# Side chains at a minibinder's interface with a plant RING protein

The target was a RING-type domain-containing protein from Pentapetalae, a group of flowering plants. The sequence used may represent only one domain.

Target sequence: MDEAFDLDLALTMPELEDSTSERNKSDLEAQSRAAAARLTVEKMPTTGGGGGECAVCVEGFGSGGGKQVHCGHVFHEHCIIEWLSIHNSCPLCRCSVPPHAS

The binder was a 94-residue miniprotein with four helices.

Starting sequence: SMAILRALRRLSLREFKRFLSRLQMTLLRIVARYGDREADRIAYELIPNSHELNEAEERGASEEEIGRRMDILRPIMVRGVETVMRVAREVAAQ

Co-folded model of the target and the binder:
Amino acid sequence: MDEAFDLDLALTMPELEDSTSERNKSDLEAQSRAAAARLTVEKMPTTGGGGGECAVCVEGFGSGGGKQVHCGHVFHEHCIIEWLSIHNSCPLCRCSVPPHAS
Amino acid sequence: SMAILRALRRLSLREFKRFLSRLQMTLLRIVARYGDREADRIAYELIPNSHELNEAEERGASEEEIGRRMDILRPIMVRGVETVMRVAREVAAQ
């Protein structure tokens, strides 16, 4: 009986770690959403995060701080970009964060 | 499954948070690339609860409170790991 389940191996997904061709239509659609999310996040103010941790990645902000959503919650820039490429809401309070209208 | 839960229970708080971080990011990437709805639901369950664990740790909460917050996360994390493994099998089979 295997006593020690390998948690690190369980999270190994080569497809997510491999850069795929942009010719894949589903990848292109994901890249388009990510690009739109980056535009939305670029306009968010940068703040120090108060010494806390980003709720998306569970890691501290460090000296670089993060991006502040209009509700006041702060996340790493790359974390909130990734989240908004999927959702139009704050990861914590779910307040609306619509795509930028430009 | 019970094997995943046992593995999670062996982690120190530091190891637990590091694995939680990796799990949350892996689920998000799965949602972004494959649109998996179970992964999405699990990410939405994990994020607020991991935040509460971090807030409790930051204010110096007791070991009892930290343990309660980890207990809330563990079953959700089990579902998360199972979902990652399911998606990995589906991707490998295409």

The site had two main parts. The target's N-terminal stretch, including Phe5, Leu11 and Met13, faced binder helices 1, 2 and 4. Its RING region, including the Glu53 to Val58 loop, Trp83, Ile86 and Pro91, faced helices 2 and 3.

All structures and binding outcomes here came from computation, not measurement. Each mutant was compared with the parent, meaning the best design up to that point.

## 1. Ser21Tyr

Ser21Tyr ranked far worse than the parent. Ser21, on binder helix 2, had hydrogen-bonded to the backbone of target Cys57 and rested against Val58. The mutant could not be placed reliably on the target, suggesting that an aromatic ring was too bulky so close to this loop.

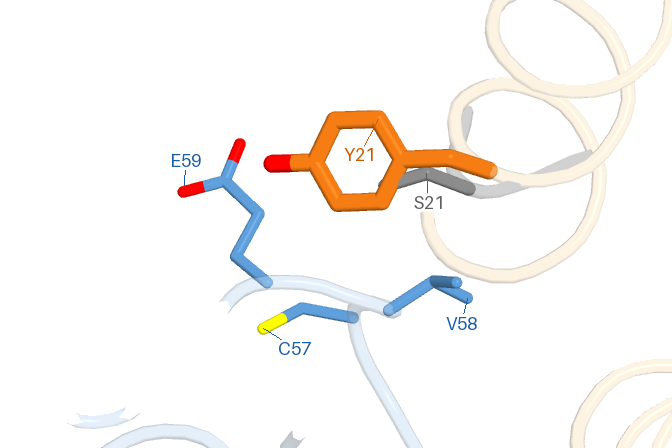
Ser21Tyr, with the old side chain in gray, the new one in orange and target Cys57, Val58 and Glu59 in blue. These views use one predicted model apiece and draw its polar contacts as dashes; the discussion ignores those that don't recur across predictions.

## 2. Leu20Trp

Leu20Trp was predicted to weaken binding greatly. Both side chains touched target Val58 from helix 2. Although binder Ser50 gained a hydrogen bond to the target backbone, binder Gln24 lost its bonds to the backbone of target Ala55 and Val56. The large indole probably shifted the helix against the loop.

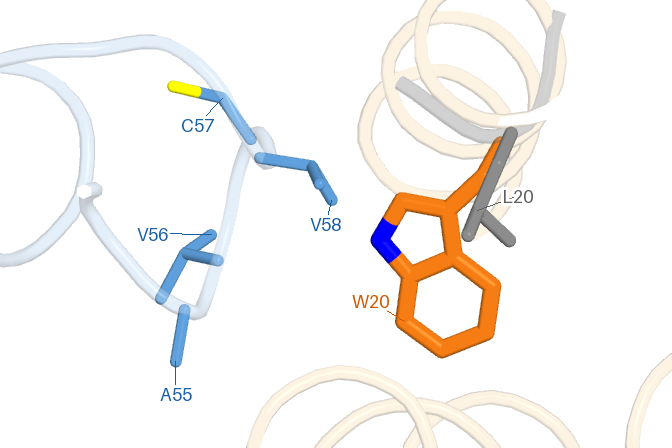
Leu20Trp beside target Ala55, Val56, Cys57 and Val58.

## 3. Ile47Ser

Ile47Ser came out far behind in the prediction. Ile47, on binder helix 3, had nestled against target Ala55, Trp83 and Pro91, whereas serine gave no dependable model of the complex. A small polar group was probably a poor cover for this hydrophobic patch.

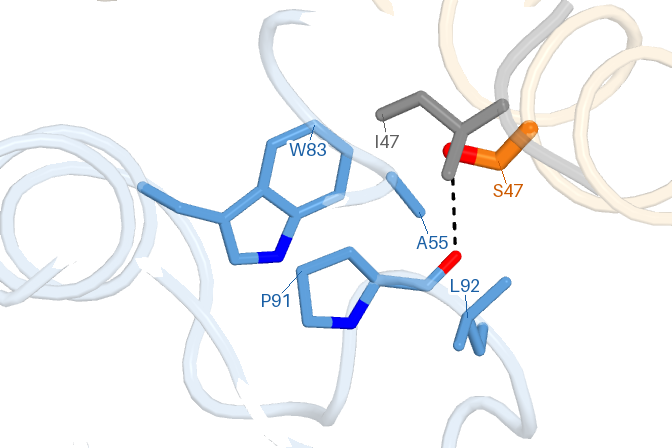
Ile47Ser with target Ala55, Trp83, Pro91 and Leu92.

## 4. Ala88Lys

Ala88Lys ranked better, and the mutant became the parent. On helix 4, alanine had touched only target Met13. Lysine kept that contact and added hydrogen bonds to the backbone of target Leu9, Ala10 and Thr12, while binder Tyr34 took over from Val84 against Met13. Carbonyls left exposed at the end of a helix suit an ammonium group, which may explain the gain.

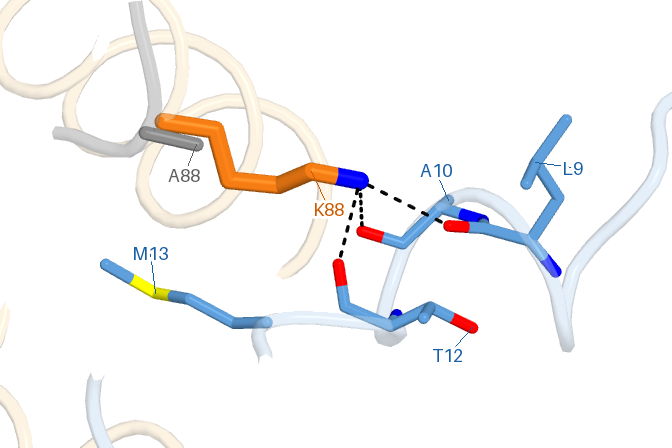
Ala88Lys with target Leu9, Ala10, Thr12 and Met13.

## 5. Ile47Val

With Ile47Val, predicted binding was much weaker. Valine still met target Ala55, Trp83 and Pro91 and also touched Leu92, while binder Glu58 lost a hydrogen bond to the backbone of target Glu53. These contacts did not readily explain so large a drop. Together with the serine mutant, the result suggested that the patch needed isoleucine's full hydrophobic volume.

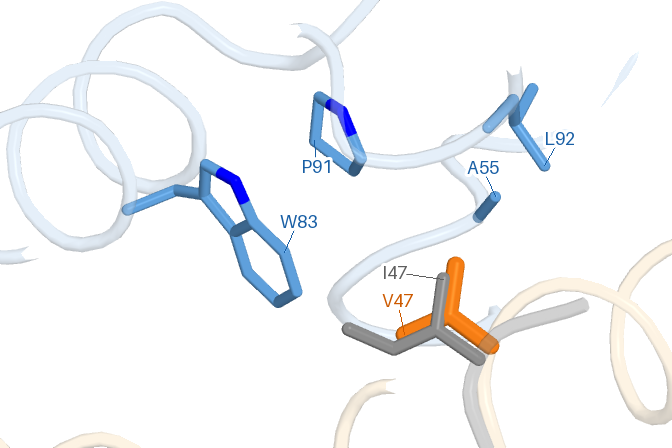
Ile47Val with target Ala55, Trp83, Pro91 and Leu92.

## 6. Ser21Gly

Ser21Gly was predicted to strengthen binding and was carried forward. In the parent, serine had hydrogen-bonded to target Glu59 and the Cys57 backbone, whereas glycine only grazed the loop. However, binder Lys17 now reached target Val58, and binder Ser50 bonded to the backbone of target Ala55. Given the tyrosine result, room for the loop seemed to matter more here than serine's hydrogen bonds.

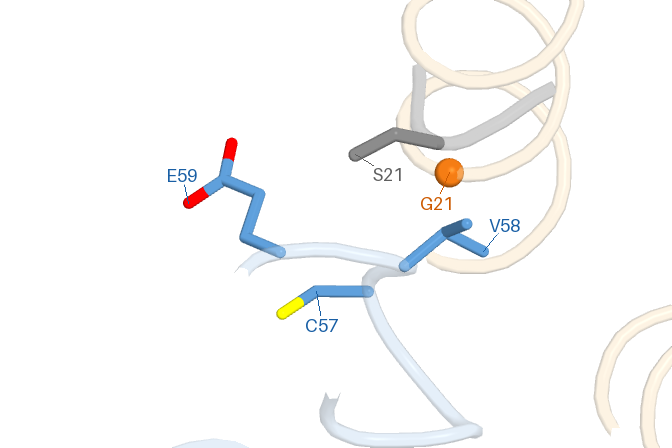
Ser21Gly beside target Cys57, Val58 and Glu59.

## 7. Ser50Asn

Ser50Asn ranked about level with the parent and was not kept. Either residue on helix 3 hydrogen-bonded to the backbone of target Ala55, so the amide apparently did the same job as the hydroxyl.

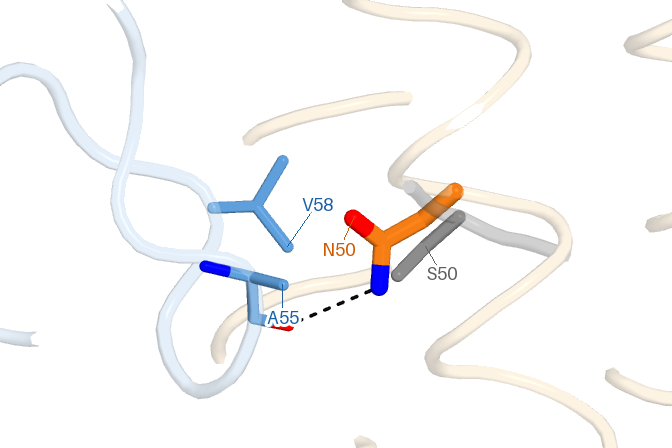
Ser50Asn near target Ala55 and Val58.

## 8. Phe19Ala + Leu28Ile

Phe19Ala + Leu28Ile came out ahead in the prediction, giving a new parent. Both positions lay on helix 2. Alanine gave up most of phenylalanine's contact with target Leu7 and Leu11, while isoleucine kept leucine's contacts with target Trp83 and Ile86 and added Glu82.

Elsewhere, binder Arg22 gained hydrogen bonds to target Thr12 and the Asp8 backbone, and helix 1 lost contacts with target Leu7. The target's N-terminal stretch may have settled differently, but neither mutation was tested alone, so neither could take the credit.

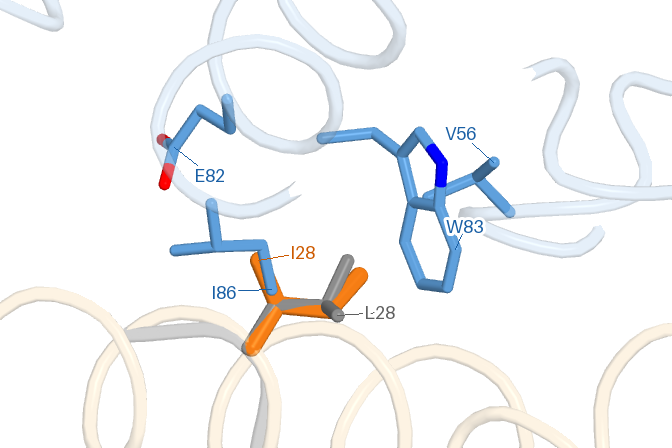
Leu28Ile with target Val56, Glu82, Trp83 and Ile86.

## 9. Tyr44Trp + Asn54Ile

Tyr44Trp + Asn54Ile left predicted binding about the same, and the parent stayed. On helix 3, tryptophan kept tyrosine's contacts with target Trp83, His87 and Arg94, added Pro91, and hydrogen-bonded to His87 instead of Ser89. Isoleucine extended position 54's reach from target Glu53 to Ala55 and Val58, but binder Ser50 lost its hydrogen bond. Gains and losses may have cancelled.

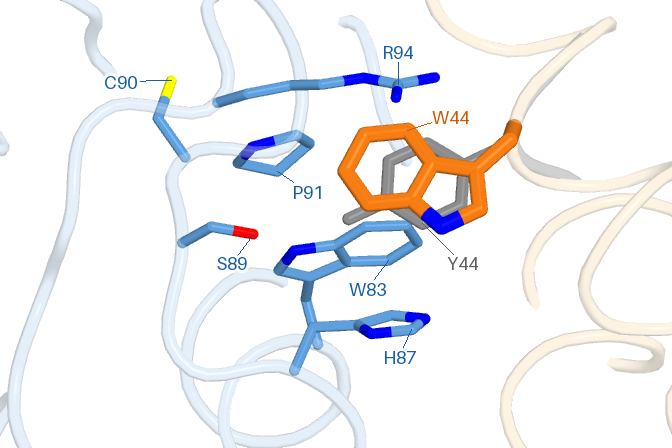
Tyr44Trp with target Trp83, His87, Ser89, Pro91 and Arg94.

## 10. Val91Leu

Val91Leu made little difference to the ranking and was set aside. Both side chains on helix 4 leaned against target Glu15, so the extra carbon found no new partner.

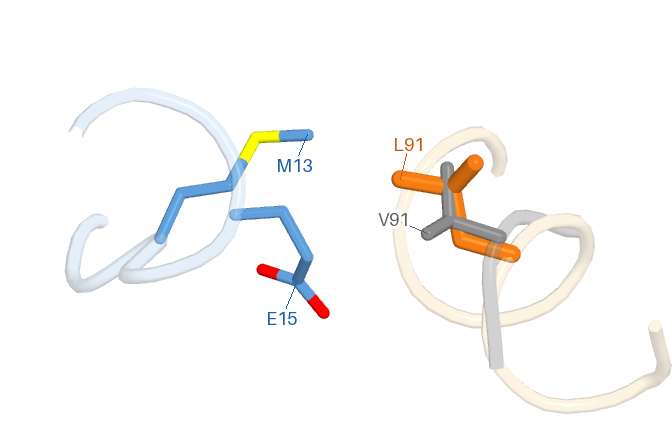
Val91Leu near target Met13 and Glu15.

## 11. Ile4Met

Ile4Met roughly tied with the parent, which was retained. Methionine on helix 1 lay against target Phe5 as isoleucine had, suggesting that this contact did not depend on a branched shape.

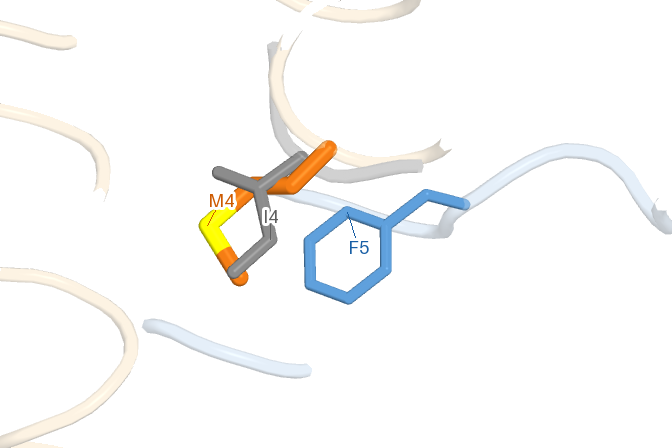
Ile4Met beside target Phe5.

## 12. Arg33Ile + Tyr44Glu

Arg33Ile + Tyr44Glu came out about even in the prediction and was not adopted. On helix 2, isoleucine kept contact with target Leu16 but lost arginine's salt bridge to Asp27 and hydrogen bond to the Glu15 backbone. Glutamate gave up tyrosine's contacts with target Trp83 and Ser89, but formed a hydrogen bond to His87 and a salt bridge to Arg94. The new charge pair may have offset the losses, though the two mutations' effects could not be separated.

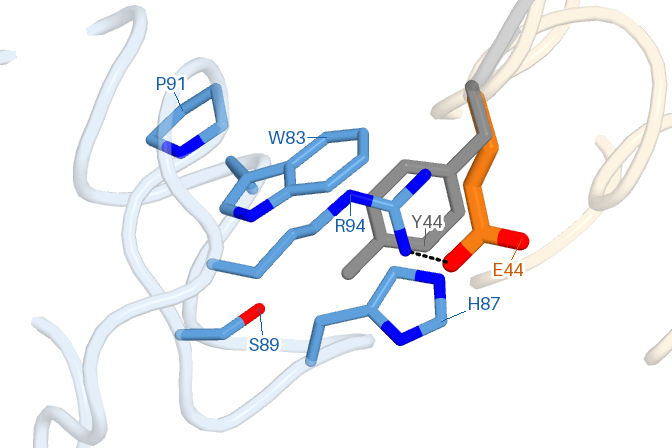
Tyr44Glu with target Trp83, His87, Ser89, Pro91 and Arg94.

## 13. Thr26Met

Predicted binding hardly changed with Thr26Met, so the parent stood. Threonine on helix 2 had only brushed target Leu11 and Leu16, while the longer methionine lay against both, as well as Thr12 and Met13. The contacts did not explain why this broader coverage brought no gain.

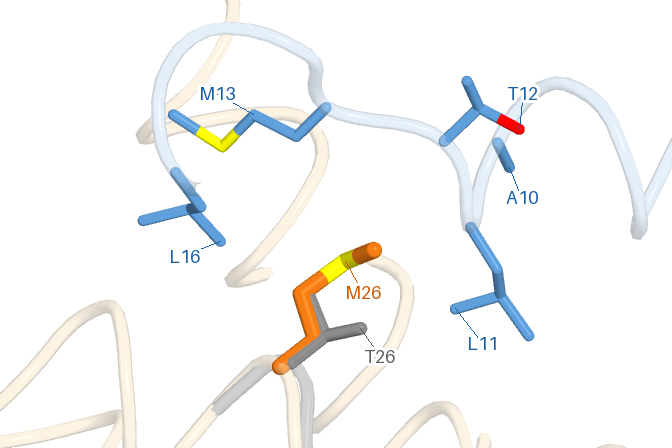
Thr26Met with target Ala10, Leu11, Thr12, Met13 and Leu16.

## 14. Ile4Arg + Asn54Thr

Ile4Arg + Asn54Thr ranked much like the parent and went no further. Arginine preserved the contact with target Phe5, plausibly because its long chain and flat charged tip can both lie on an aromatic ring. Threonine touched target Glu53, as asparagine had.

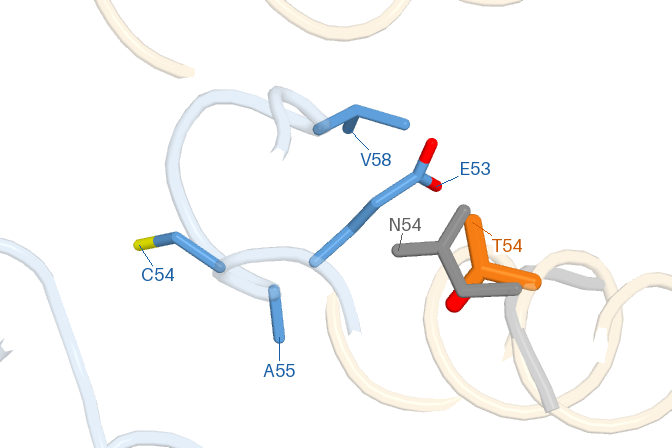
Asn54Thr near target Glu53, Cys54, Ala55 and Val58.

## 15. Ala3Glu

Ala3Glu was essentially neutral in the prediction and was not kept. Like alanine, glutamate touched target Phe5 from helix 1, and its charge found no partner on the target.

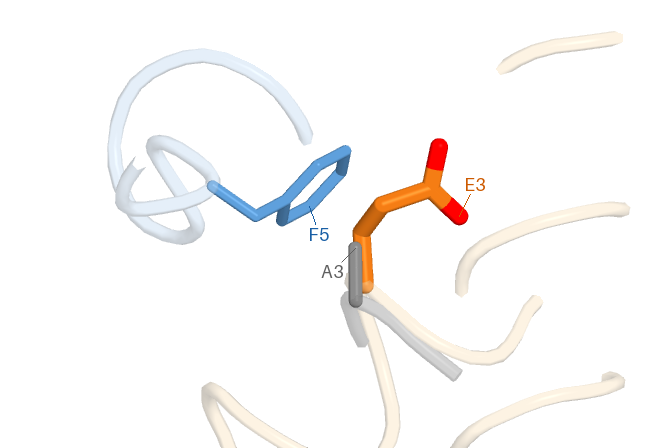
Ala3Glu beside target Phe5.

## 16. Ala3Tyr

With Ala3Tyr, the ranking barely moved and the parent remained. Tyrosine also met target Phe5. Since small, acidic and aromatic residues fared alike, binder position 3 appeared to be a tolerant edge of the interface.

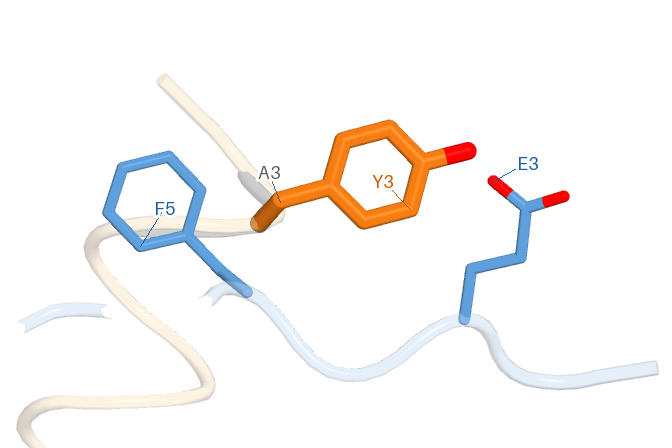
Ala3Tyr near target Glu3 and Phe5.

## 17. Tyr34Phe

Tyr34Phe had about the same predicted binding as the parent and did not replace it. Either ring on helix 2 rested against target Met13, so the hydroxyl seemed dispensable.

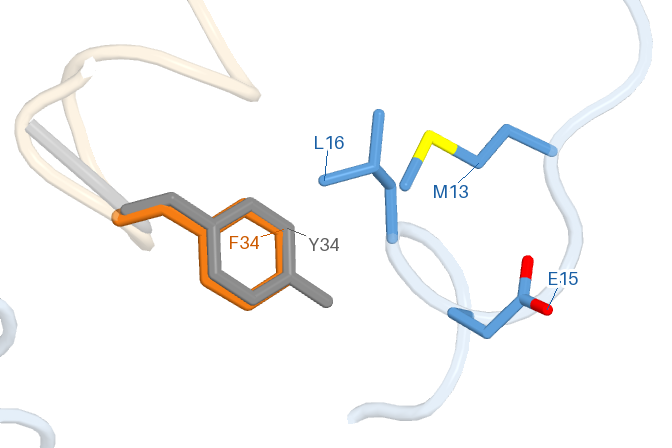
Tyr34Phe with target Met13, Glu15 and Leu16.

## 18. Glu58Ser

Glu58Ser ranked on a par with the parent and was left out. Glutamate on helix 3 had only skimmed target Gly51, Gly52 and Glu53, and serine made no lasting contact. There was probably little to lose.

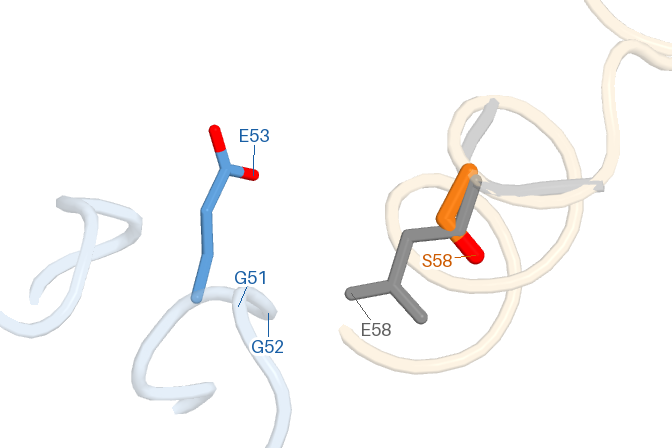
Glu58Ser near target Gly51, Gly52 and Glu53.

## The final design and the target's preferences

The best design carried Phe19Ala + Ser21Gly + Leu28Ile + Ala88Lys and ranked far better than the start, with a confidently predicted interface.

Final sequence: SMAILRALRRLSLREFKRALGRLQMTLIRIVARYGDREADRIAYELIPNSHELNEAEERGASEEEIGRRMDILRPIMVRGVETVMRVKREVAAQ

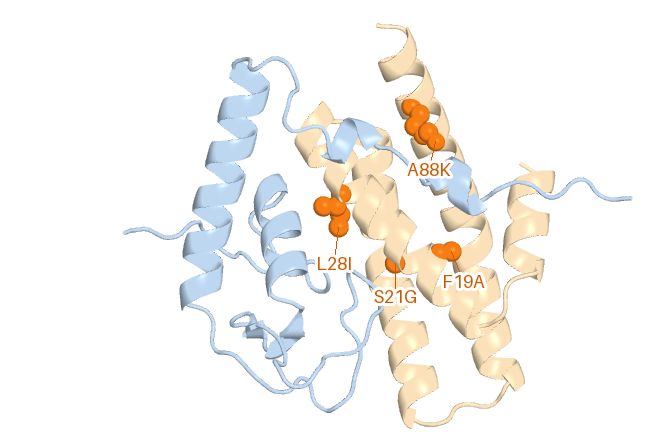
The whole final complex, with the target in pale blue, the binder in pale orange and side chains that differ from the start as orange spheres.

Against the RING region, the predictions favored a close fit: isoleucine at binder position 47 over target Ala55, Trp83 and Pro91, and glycine at 21 and leucine at 20 beside the target loop, where binder Gln24 bonded to the backbone. Against the N-terminal stretch, they favored lysine at binder position 88, long enough to donate hydrogen bonds to the target backbone. Binder Ala19 and Ile28 were favored as a pair.

Binder positions 3, 4, 26, 34, 50, 58 and 91 tolerated the mutations tried without clear benefit, as did 33, 44 and 54 within double mutants, so extra contacts alone were a poor guide. The changes to avoid, according to the predictions, were bulky aromatic residues at binder positions 20 and 21 and a smaller or polar side chain at 47.